# Engineering an antibody Fv against PHD finger protein 3

The target was the TFIIS central domain of human PHD finger protein 3: IRQSVRHSLKDILMKRLTDSNLKVPEEKAAKVATKIEKELFSFFRDTDAKYKNKYRSLMFNLKDPKNNILFKKVLKGEVTPDHLIRMSPEELASKELAAWRRRENRHTIEMIEKEQREVE

The starting Fv, numbered sequentially along each chain, was: VH: QVQLVQSGAEVKKPGSSVKVSCKASGYTSIRYLFSWVRQAPGQGLEYLGIILLSRGETNYNEKFKGRVTITADKSTSTAYMELSSLRSEDTAVYYCAREPHPLYPYEDDVMVWGQGTMVTVSS VL: DVVMTQSPLSLPVTLGQPASISCRSSQSDFYSYGYSSLYWFQQRPGQSPRRLIYEGILLDSGVPDRFSGSGSGTDFTLKISRVEAEDVGVYYCMQSPELSWTFGQGTKLEIK

The two are predicted to dock like this:
């Protein structure tokens, strides 16, 4: 799984680099992808659900065509791999997605709290 | 481990409706999605629609829009799929599946399937 | 409409040999705030479907590591490193843009 994650991260960073005007060597996409995965594994110490969930969050936000800021900062080194794997879903997202997620998350929390009170 | 238990097989006449239930055994968070899929004999899988428990929001396959209704009862952890104006082509096994909403992180991302409900439409 | 095209549709394999199934989507898995994931399902004869892989590459809990997924964007592959008798069944790819599911036609894996 770890090699697959590295390849997937590299492929996405390479695609975003190619589709942009960013002046970063192509070799850096592979190096950054490998470092991101190494930090991800080091943080969770396993390839369990927590590792997988963070990978999903990173991939979604790096793939998002409307998120033009995150992938650039990552490729330029302005967001380090160590910092990246610690960013919350809100910090990773575009402003529009972050606002949408805040509304959905607040609603979901309210419903969970209501459901829990009804069980007790 | 959570299991999804669906209602029993049904035999229906053309033009009638069928309502299939899908009950989760054990606790189900409101952040779960329930999906409905069918499989005609010898055919592949076909999506019908999905419901998000927290808001009751649904999305339907356009092919079935106007004939399919998906609902849920949070107090009984049960999802329902109703298909109206039945035709012989609707003869299939109907499955439900449950998974966490992908935009809300969970420690485990597990998908669970019901056993299937055979619906036979014949005159 | 999204179209998922699987290849091959029938896959006879000798026990212990590798198998590979391809899936091509008419729509990229790149989406703004709406969720899109690539799943692989296995359906053994007479059973409900079972998810093997999500996010194109992540193995579901309890799935043997001889299964692997690869690809992104529009082209995806499921591989079985060594086919076992229990792997007989039909395999489906599925893409879920905006939580709207589209299945491939299925690939029937059989033992020669």
């Amino acid at each position: 799984i770890r090699q697959s994650v590295r390849h997937s991260l590299k492929d996405i960073l390479m695609k975003r680099l190619t589709d942009s005007n960013l002046k970063v060597p192509e070799e850096k996409a592979a190096k950054v992808a490998t470092k991101i995965e190494k930090e991800l594994f080091s943080f969770f110490r396993d390839t369990d659900a927590k590792y997988k969930n963070k990978y999903r969050s990173l991939m979604f936000n790096l793939k998002d065509p409307k998120n033009n800021i995150l992938f650039k900062k990552v490729l330029k080194g302005e967001v380090t791999p160590d910092h990246l794997i610690r960013m919350s879903p809100e910090e990773l997202a575009s402003k529009e997605l972050a606002a949408w997620r805040r509304r959905e998350n607040r609603h979901t929390i309210e419903m969970i709290e209501k459901e829990q009170r009804e069980v007790e | 481990q959570v299991q999804l238990v669906q209602s029993g097989a049904e035999v229906k006449k053309p033009g009638s409706s069928v309502k299939v239930s899908c009950k989760a055994s054990g606790y189900t968070s409101i952040r779960y999605l329930f999906s409905w899929v069918r499989q005609a004999p010898g055919q592949g899988l076909e999506y019908l629609g999905i419901i998000l428990l927290s808001r009751g929001e649904t999305n339907y396959n356009e092919k079935f829009k106007g004939r399919v209704t998906i609902t849920a009862d949070k107090s009984t952890s049960t999802a329902y799929m109703e298909l109206s104006s039945l035709r012989s082509e609707d003869t299939a096994v109907y499955y439900c599946a449950r998974e966490p909403h992908p935009l809300y992180p969970y420690e485990d991302d597990v998908m669970v399937w019901g056993q299937g409900t055979m619906v036979t439409v014949s005159s | 409409d999204v179209v998922m095209t699987q290849s091959p549709l029938s896959l006879p394999v000798t026990l212990g040999q590798p198998a590979s199934i391809s899936c091509r989507s008419s729509q990229s898995d790149f989406y703004s705030y709406g969720y899109s994931s690539l799943y692989w399902f296995q359906q053994r004869p007479g059973q409900s479907p079972r998810r093997l892989i999500y996010e194109g590459i992540l193995l579901d809990s309890g799935v043997p590591d001889r299964f692997s997924g690869s690809g992104s964007g529009t082209d995806f592959t499921l591989k079985i490193s060594r086919v076992e008798a229990e792997d007989v069944g039909v395999y489906y790819c599925m893409q879920s843009p905006e939580l709207s599911w589209t299945f491939g036609q299925g690939t029937k894996l059989e033992i020669k």

All structures and effects described here were predicted by computation, and none was tested experimentally.

## The CDR1 loops and their neighbors

After heavy-chain R31L + light-chain D29E, predicted affinity was on a par with that of the starting design. In CDR-H1, arginine had rested against target I112, whereas leucine lay against target T108. In CDR-L1, the longer glutamate preserved both the negative charge and the salt bridge to target K63. Neither mutation was kept.

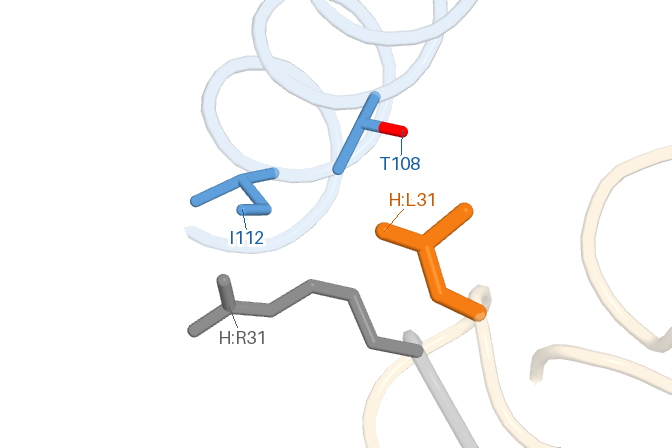
Heavy-chain R31L is shown with the old side chain in gray, the new one in orange, and target T108 and I112 in blue. These views use one predicted model apiece and draw its polar contacts as dashes; the description keeps to bonds found in a majority of the models.

Put simply, heavy-chain L103Y + light-chain F30T made the modeled binder stick far less tightly. The leucine had contacted target F60 and W100, and the phenylalanine target I12, K15 and K63. The variant could not be placed reliably and was discarded. A small, polar threonine may have covered the I12 surface poorly, but this pair did not separate the two effects.

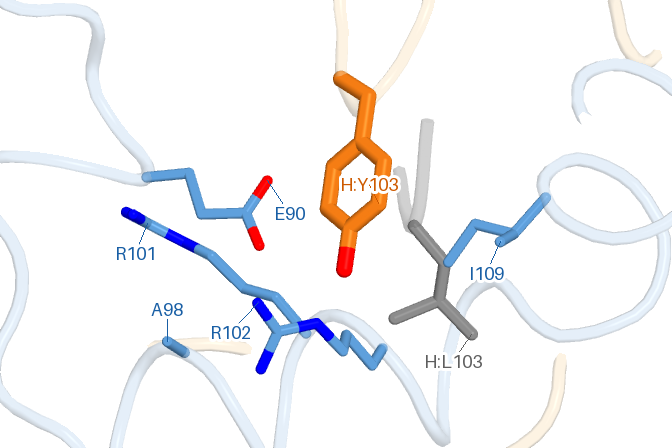
Heavy-chain L103Y is shown with target E90, A98, R101, R102 and I109, with the old binder laid onto the new pose.

The heavy-chain D109V + light-chain I57Y variant seemingly had lower affinity than the start, according to the prediction. Valine removed the charge that had paired with target R56, while tyrosine added bulk where isoleucine had fitted against target S4, V5 and Y55. Either could have been costly, but the binding geometry was too uncertain to tell. Both were dropped.

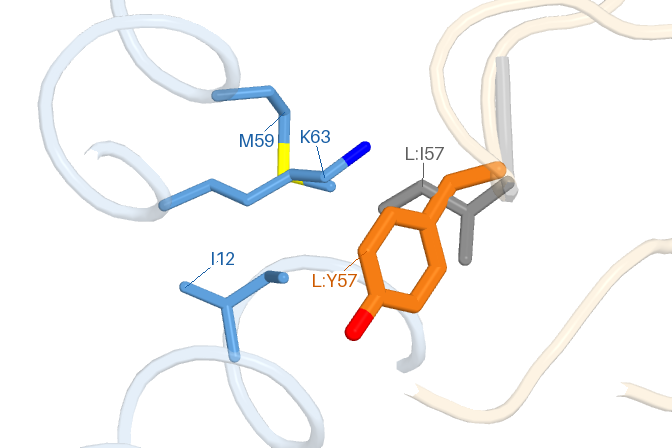
Light-chain I57Y is shown with target I12, M59 and K63, with the old binder superimposed on the new pose.

Modeled next was heavy-chain Y32S + light-chain Y31D + light-chain L38F, which appeared to leave binding about the same. Light-chain Y31 had only grazed target D64 and P65; aspartate formed a salt bridge with target K15. The other two positions had no stable target contact before or after. The pose shifted, bringing heavy-chain P105 against target R56 and F60 but breaking the salt bridge from heavy-chain D109 to R56. The starting design was retained.

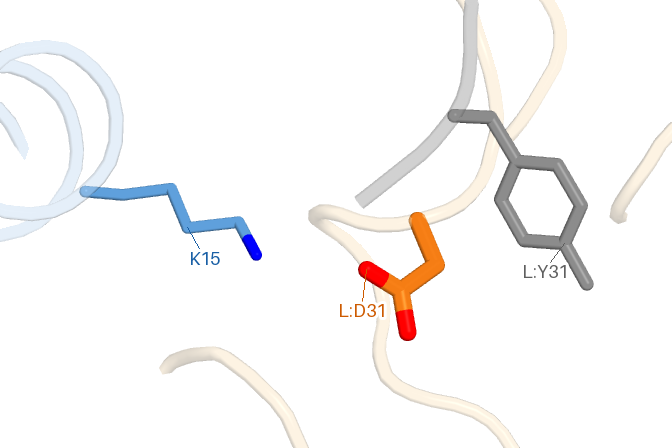
Light-chain Y31D is shown with target K15, with the old binder laid onto the new pose.

## CDR-H3 and the surface around target W100

Introducing heavy-chain L103Y + Y104F raised predicted binding greatly, giving a new best design so far. Tyrosine kept the leucine's contacts with target F60 and W100, reached L97 and made a backbone hydrogen bond with target R101. At the next position, phenylalanine lay against target W100 and E104, where tyrosine had met E104 and N105. Light-chain S36 and E55 also gained polar contacts with target K63. The new rings plausibly fitted this largely nonpolar patch better, although neither could be credited alone. L103Y was evidently tolerable here, which cast suspicion on light-chain F30T in the earlier pair.

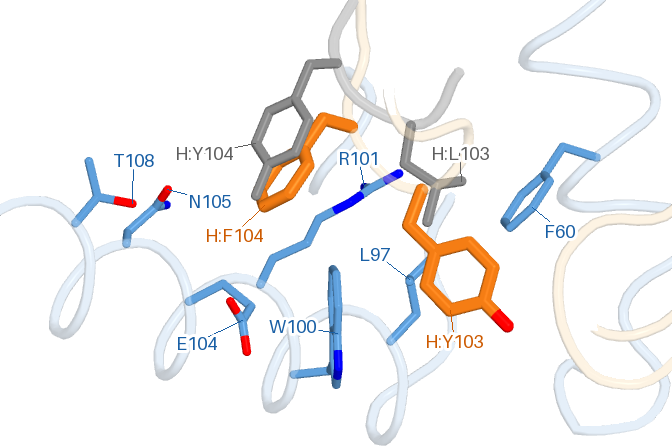
Heavy-chain L103Y + Y104F is shown with target F60, L97, W100, R101, E104, N105 and T108.

After heavy-chain L52Y + heavy-chain D108P + light-chain F30L, the binder showed a computed gain in affinity, and all three mutations were carried forward. Heavy-chain L52 had made no lasting contact, but tyrosine reached target W100 and E104 and hydrogen-bonded to the latter. Proline gave up the aspartate's marginal contact with target N53. The light-chain leucine still touched target D11, I12 and K15, though no longer K63. Tyrosine's combination of a ring and a hydrogen-bond donor offered the most visible explanation, but its contribution was not isolated.

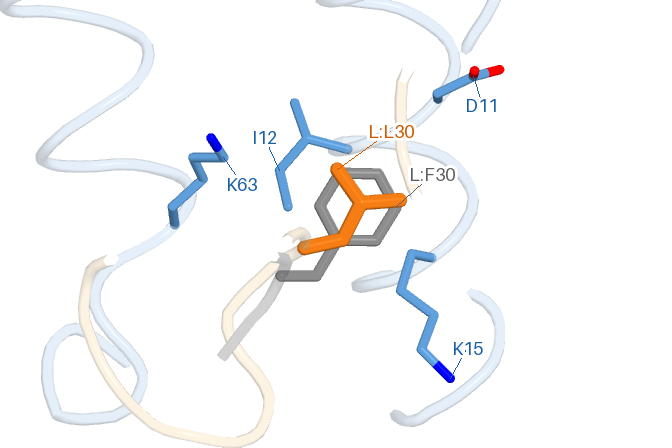
Light-chain F30L is shown with target D11, I12, K15 and K63.

In simple terms, heavy-chain Y103K + light-chain L30Y + light-chain Y31V was predicted to stick about as tightly as the best design so far, and was not adopted. Lysine preserved the contacts with target F60, L97, W100 and R101, presumably using its long aliphatic stem and its backbone. Light-chain Y30 retained target D11 and I12 and exchanged K15 for K63. Valine merely brushed target K63, where light-chain Y31 had also touched K15, R16 and P65 and hydrogen-bonded to D19.

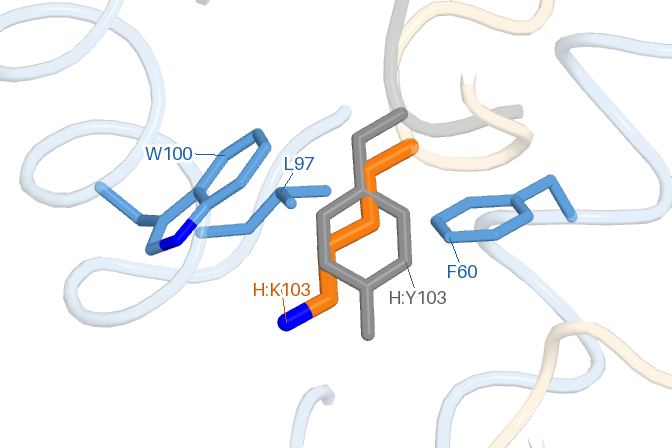
Heavy-chain Y103K is shown with target F60, L97 and W100.

## CDR-H1, CDR-H2 and the helix around target E104

The heavy-chain R31H variant's computed affinity seemed lower than that of the best design so far, so arginine stayed. It had hydrogen-bonded to target N105, whereas the shorter histidine only skimmed target E104, N105 and T108. Light-chain D29 also lost its hold on target K63. Reduced reach may have mattered, but leucine had been tolerated at heavy-chain position 31 in an earlier pair, so a strict need for arginine did not follow.

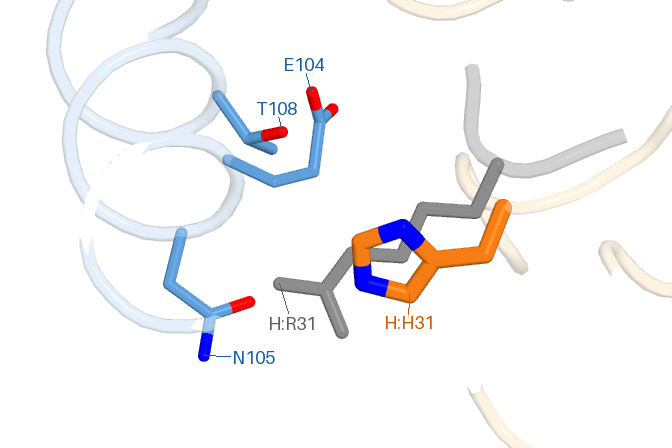
Heavy-chain R31H is shown with target E104, N105 and T108.

The next mutation modeled was heavy-chain G56I, and it appeared to leave binding unaffected. Neither glycine nor isoleucine engaged the target steadily. Heavy-chain R55 gained a hydrogen bond to the backbone of target R103, and heavy-chain P105 met target R101, without evident benefit. Glycine was retained.

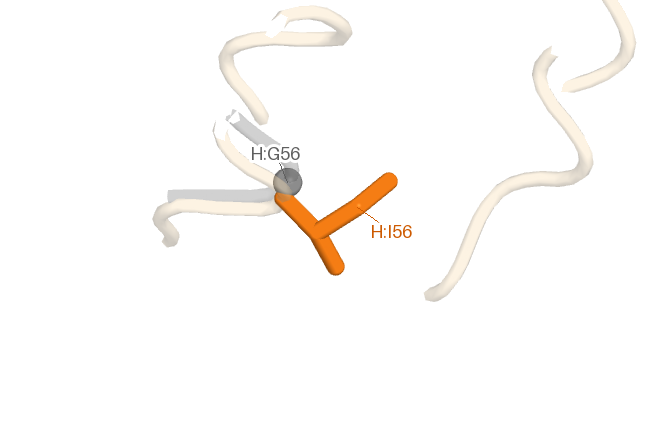
Heavy-chain G56I is shown with no target residue near enough to be drawn.

Introducing heavy-chain S54R + F104I left predicted binding intact. Serine had hydrogen-bonded to target E104 and H107; arginine engaged both, formed a salt bridge with E104 and extended to T108. Isoleucine kept contact with target W100 but lost the phenylalanine's contacts with R101 and E104. A gain may have offset a loss, or both mutations may have been neutral. Neither was kept.

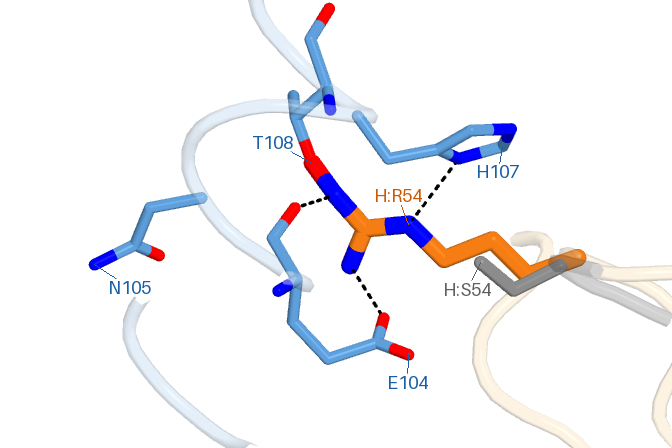
Heavy-chain S54R is shown with target E104, N105, H107 and T108.

## CDR-H3 and the light-chain loops

After heavy-chain Y103L + light-chain Y31E, expected affinity roughly matched that of the best design so far, which remained in place. Leucine reproduced the tyrosine's contacts with target F60, L97, W100 and R101, again suggesting that this position needed no ring. The light-chain glutamate touched only target K15, giving up a broader patch that included the hydrogen bond to target D19.

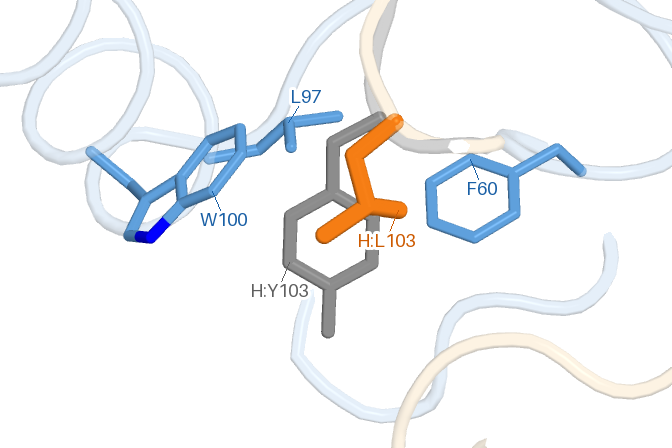
Heavy-chain Y103L is shown with target F60, L97 and W100.

Put simply, heavy-chain H101F made the binder stick slightly more tightly in the model, and it joined the best design so far. Both rings lay against target W100, and the less polar phenylalanine may have been a better partner for the indole. Changes elsewhere were mixed: heavy-chain I30 and E107 gained contacts with target M111 and R56, respectively, while heavy-chain Y52 and Y103 lost those with target W100 and L97.

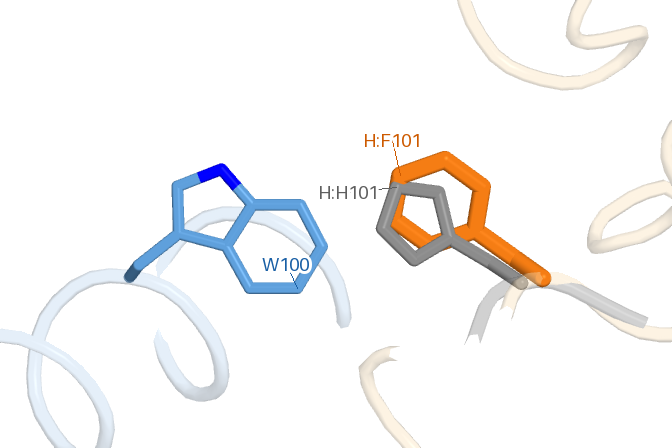
Heavy-chain H101F is shown with target W100.

The light-chain Y31I + E55Q variant's predicted affinity appeared far lower, and it was set aside. Tyrosine had lain against target K15, R16 and D19, and glutamate had formed a salt bridge with target R56. No dependable pose emerged for the variant. Because other replacements of light-chain Y31 had been tolerated, exchanging the carboxylate beside R56 for a neutral amide was the likelier cause.

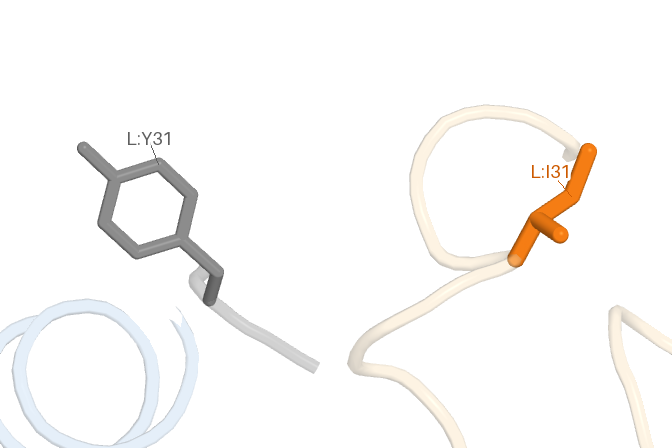
Light-chain Y31I is shown with the old binder laid onto the new pose and no target residue close enough to be drawn.

What was modeled next was light-chain Y31G alone, and it appeared to leave binding essentially unchanged. Glycine retained only a faint contact with target K15, abandoning R16 and D19. Removing the whole side chain at so little cost suggested that the tyrosine's contacts, although extensive, contributed little. The mutation was not carried forward.

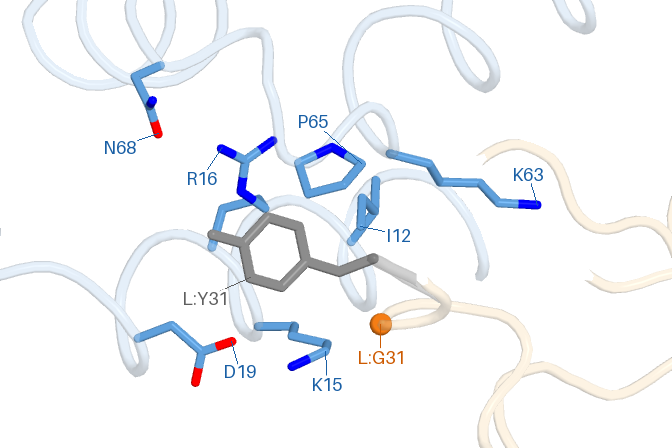
Light-chain Y31G is shown with target I12, K15, R16, D19, K63, P65 and N68.

## The surfaces around target H107, F60 and M111

Introducing heavy-chain R55H lowered predicted binding, so arginine was retained. It had formed a salt bridge with target E104 and leaned against H107. Histidine still touched both, but offered E104 a hydrogen bond instead. Since histidine is mostly uncharged at neutral pH, the loss plausibly reflected weaker electrostatic attraction, although CDR-H3 also lost contacts with target W100 and R56.

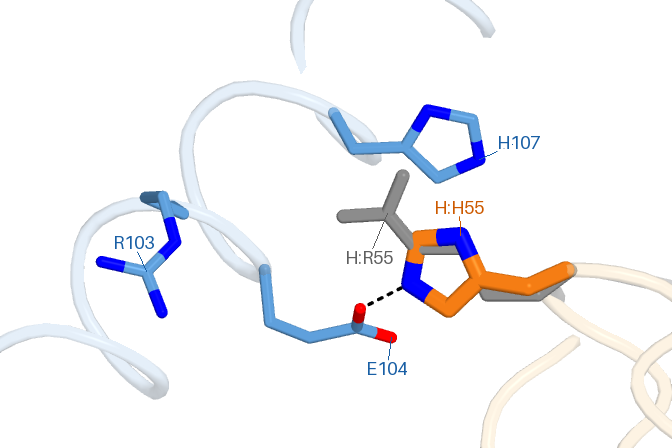
Heavy-chain R55H is shown with target R103, E104 and H107.

After light-chain Y35F, the binder showed a loss in computed affinity, and the mutation was rejected. The ring stayed against target F60 and additionally touched D64, while light-chain E55 lost its salt bridge to target R56. Tyrosine had hydrogen-bonded to R56 in the starting design, so its hydroxyl may have helped organize this region. That bond was absent from the best design so far, however, leaving the explanation uncertain.

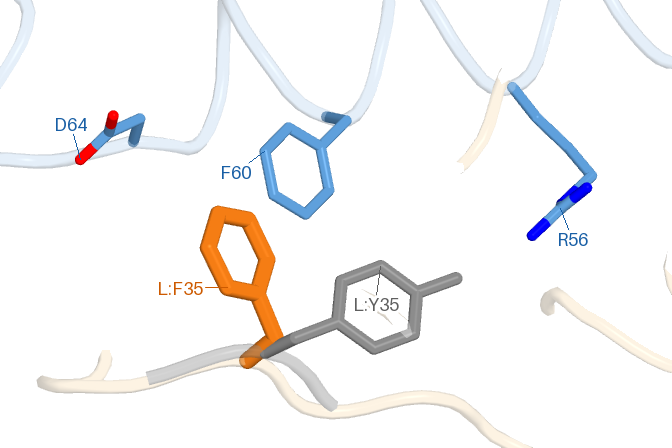
Light-chain Y35F is shown with target R56, F60 and D64.

In short, heavy-chain Y52L + heavy-chain F104Y + light-chain Y31G was predicted to make the binder stick far less tightly, and was discarded. Heavy-chain Y52 had hydrogen-bonded to target E104, and heavy-chain F104 had fitted against target W100, R101 and E104. The new contacts could not be assigned with confidence. Since light-chain Y31G alone had been neutral, the result pointed to one or both heavy-chain reversions.

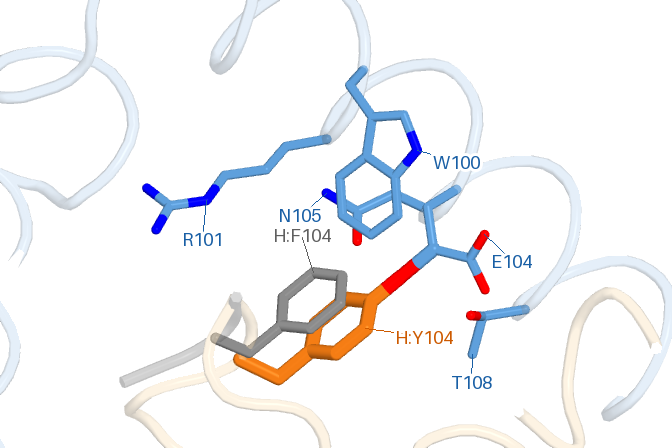
Heavy-chain F104Y is shown with target W100, R101, E104, N105 and T108, with the old side chain alongside the new.

Seemingly, the heavy-chain I30H variant's modeled affinity was about the same as that of the best design so far. Isoleucine had contacted target T108 and M111; histidine kept M111 and hydrogen-bonded to target E115, trading nonpolar contact for polar. Light-chain E55 lost its salt bridge to target R56 here too, so that bridge alone did not account for the earlier outcomes. Isoleucine was kept.

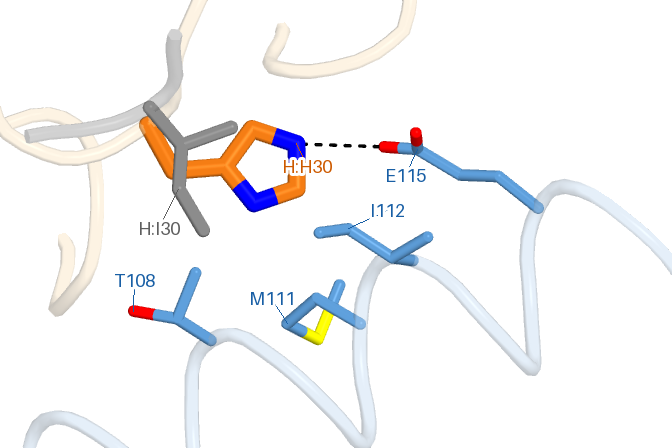
Heavy-chain I30H is shown with target T108, M111, I112 and E115.

## The interface as a whole

The best design overall carried heavy-chain L52Y + H101F + L103Y + Y104F + D108P and light-chain F30L. It was predicted to bind far better than the start, with a confidently modeled interface.

Its sequence was: VH: QVQLVQSGAEVKKPGSSVKVSCKASGYTSIRYLFSWVRQAPGQGLEYLGIIYLSRGETNYNEKFKGRVTITADKSTSTAYMELSSLRSEDTAVYYCAREPFPYFPYEPDVMVWGQGTMVTVSS VL: DVVMTQSPLSLPVTLGQPASISCRSSQSDLYSYGYSSLYWFQQRPGQSPRRLIYEGILLDSGVPDRFSGSGSGTDFTLKISRVEAEDVGVYYCMQSPELSWTFGQGTKLEIK

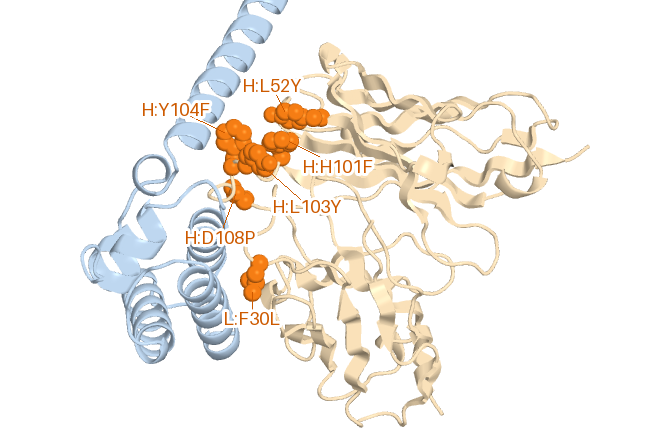
The whole final complex is shown with the target in pale blue, the binder in pale orange, and side chains that differ from the start as orange spheres.

The predictions favored nonpolar coverage of target F60 and W100 by CDR-H3. Phenylalanine suited heavy-chain positions 101 and 104, although isoleucine was accepted at 104 alongside heavy-chain S54R. Heavy-chain position 103 accommodated tyrosine, leucine or lysine, all of which offer substantial hydrocarbon surface. Beside this patch, the preferred designs met target E104 with hydrogen-bond donors and a positive charge, supplied by heavy-chain Y52, S54 and R55.

Around target R56, the favored arrangement retained the acidic heavy-chain D109 and light-chain E55, with tyrosine at light-chain position 35 against target F60. It also placed a sizable hydrophobic residue at light-chain position 30, against target I12, and isoleucine at light-chain position 57, against target V5 and Y55. Light-chain position 31 and heavy-chain positions 30 and 56 appeared more permissive.

The predictions argued directly against histidine at heavy-chain position 31 or 55 and against removing the hydroxyl of light-chain Y35. With less certainty, because the mutations came in combinations, they also disfavored neutralizing the acids beside target R56, introducing light-chain F30T or I57Y, and reverting heavy-chain Y52 and F104 together.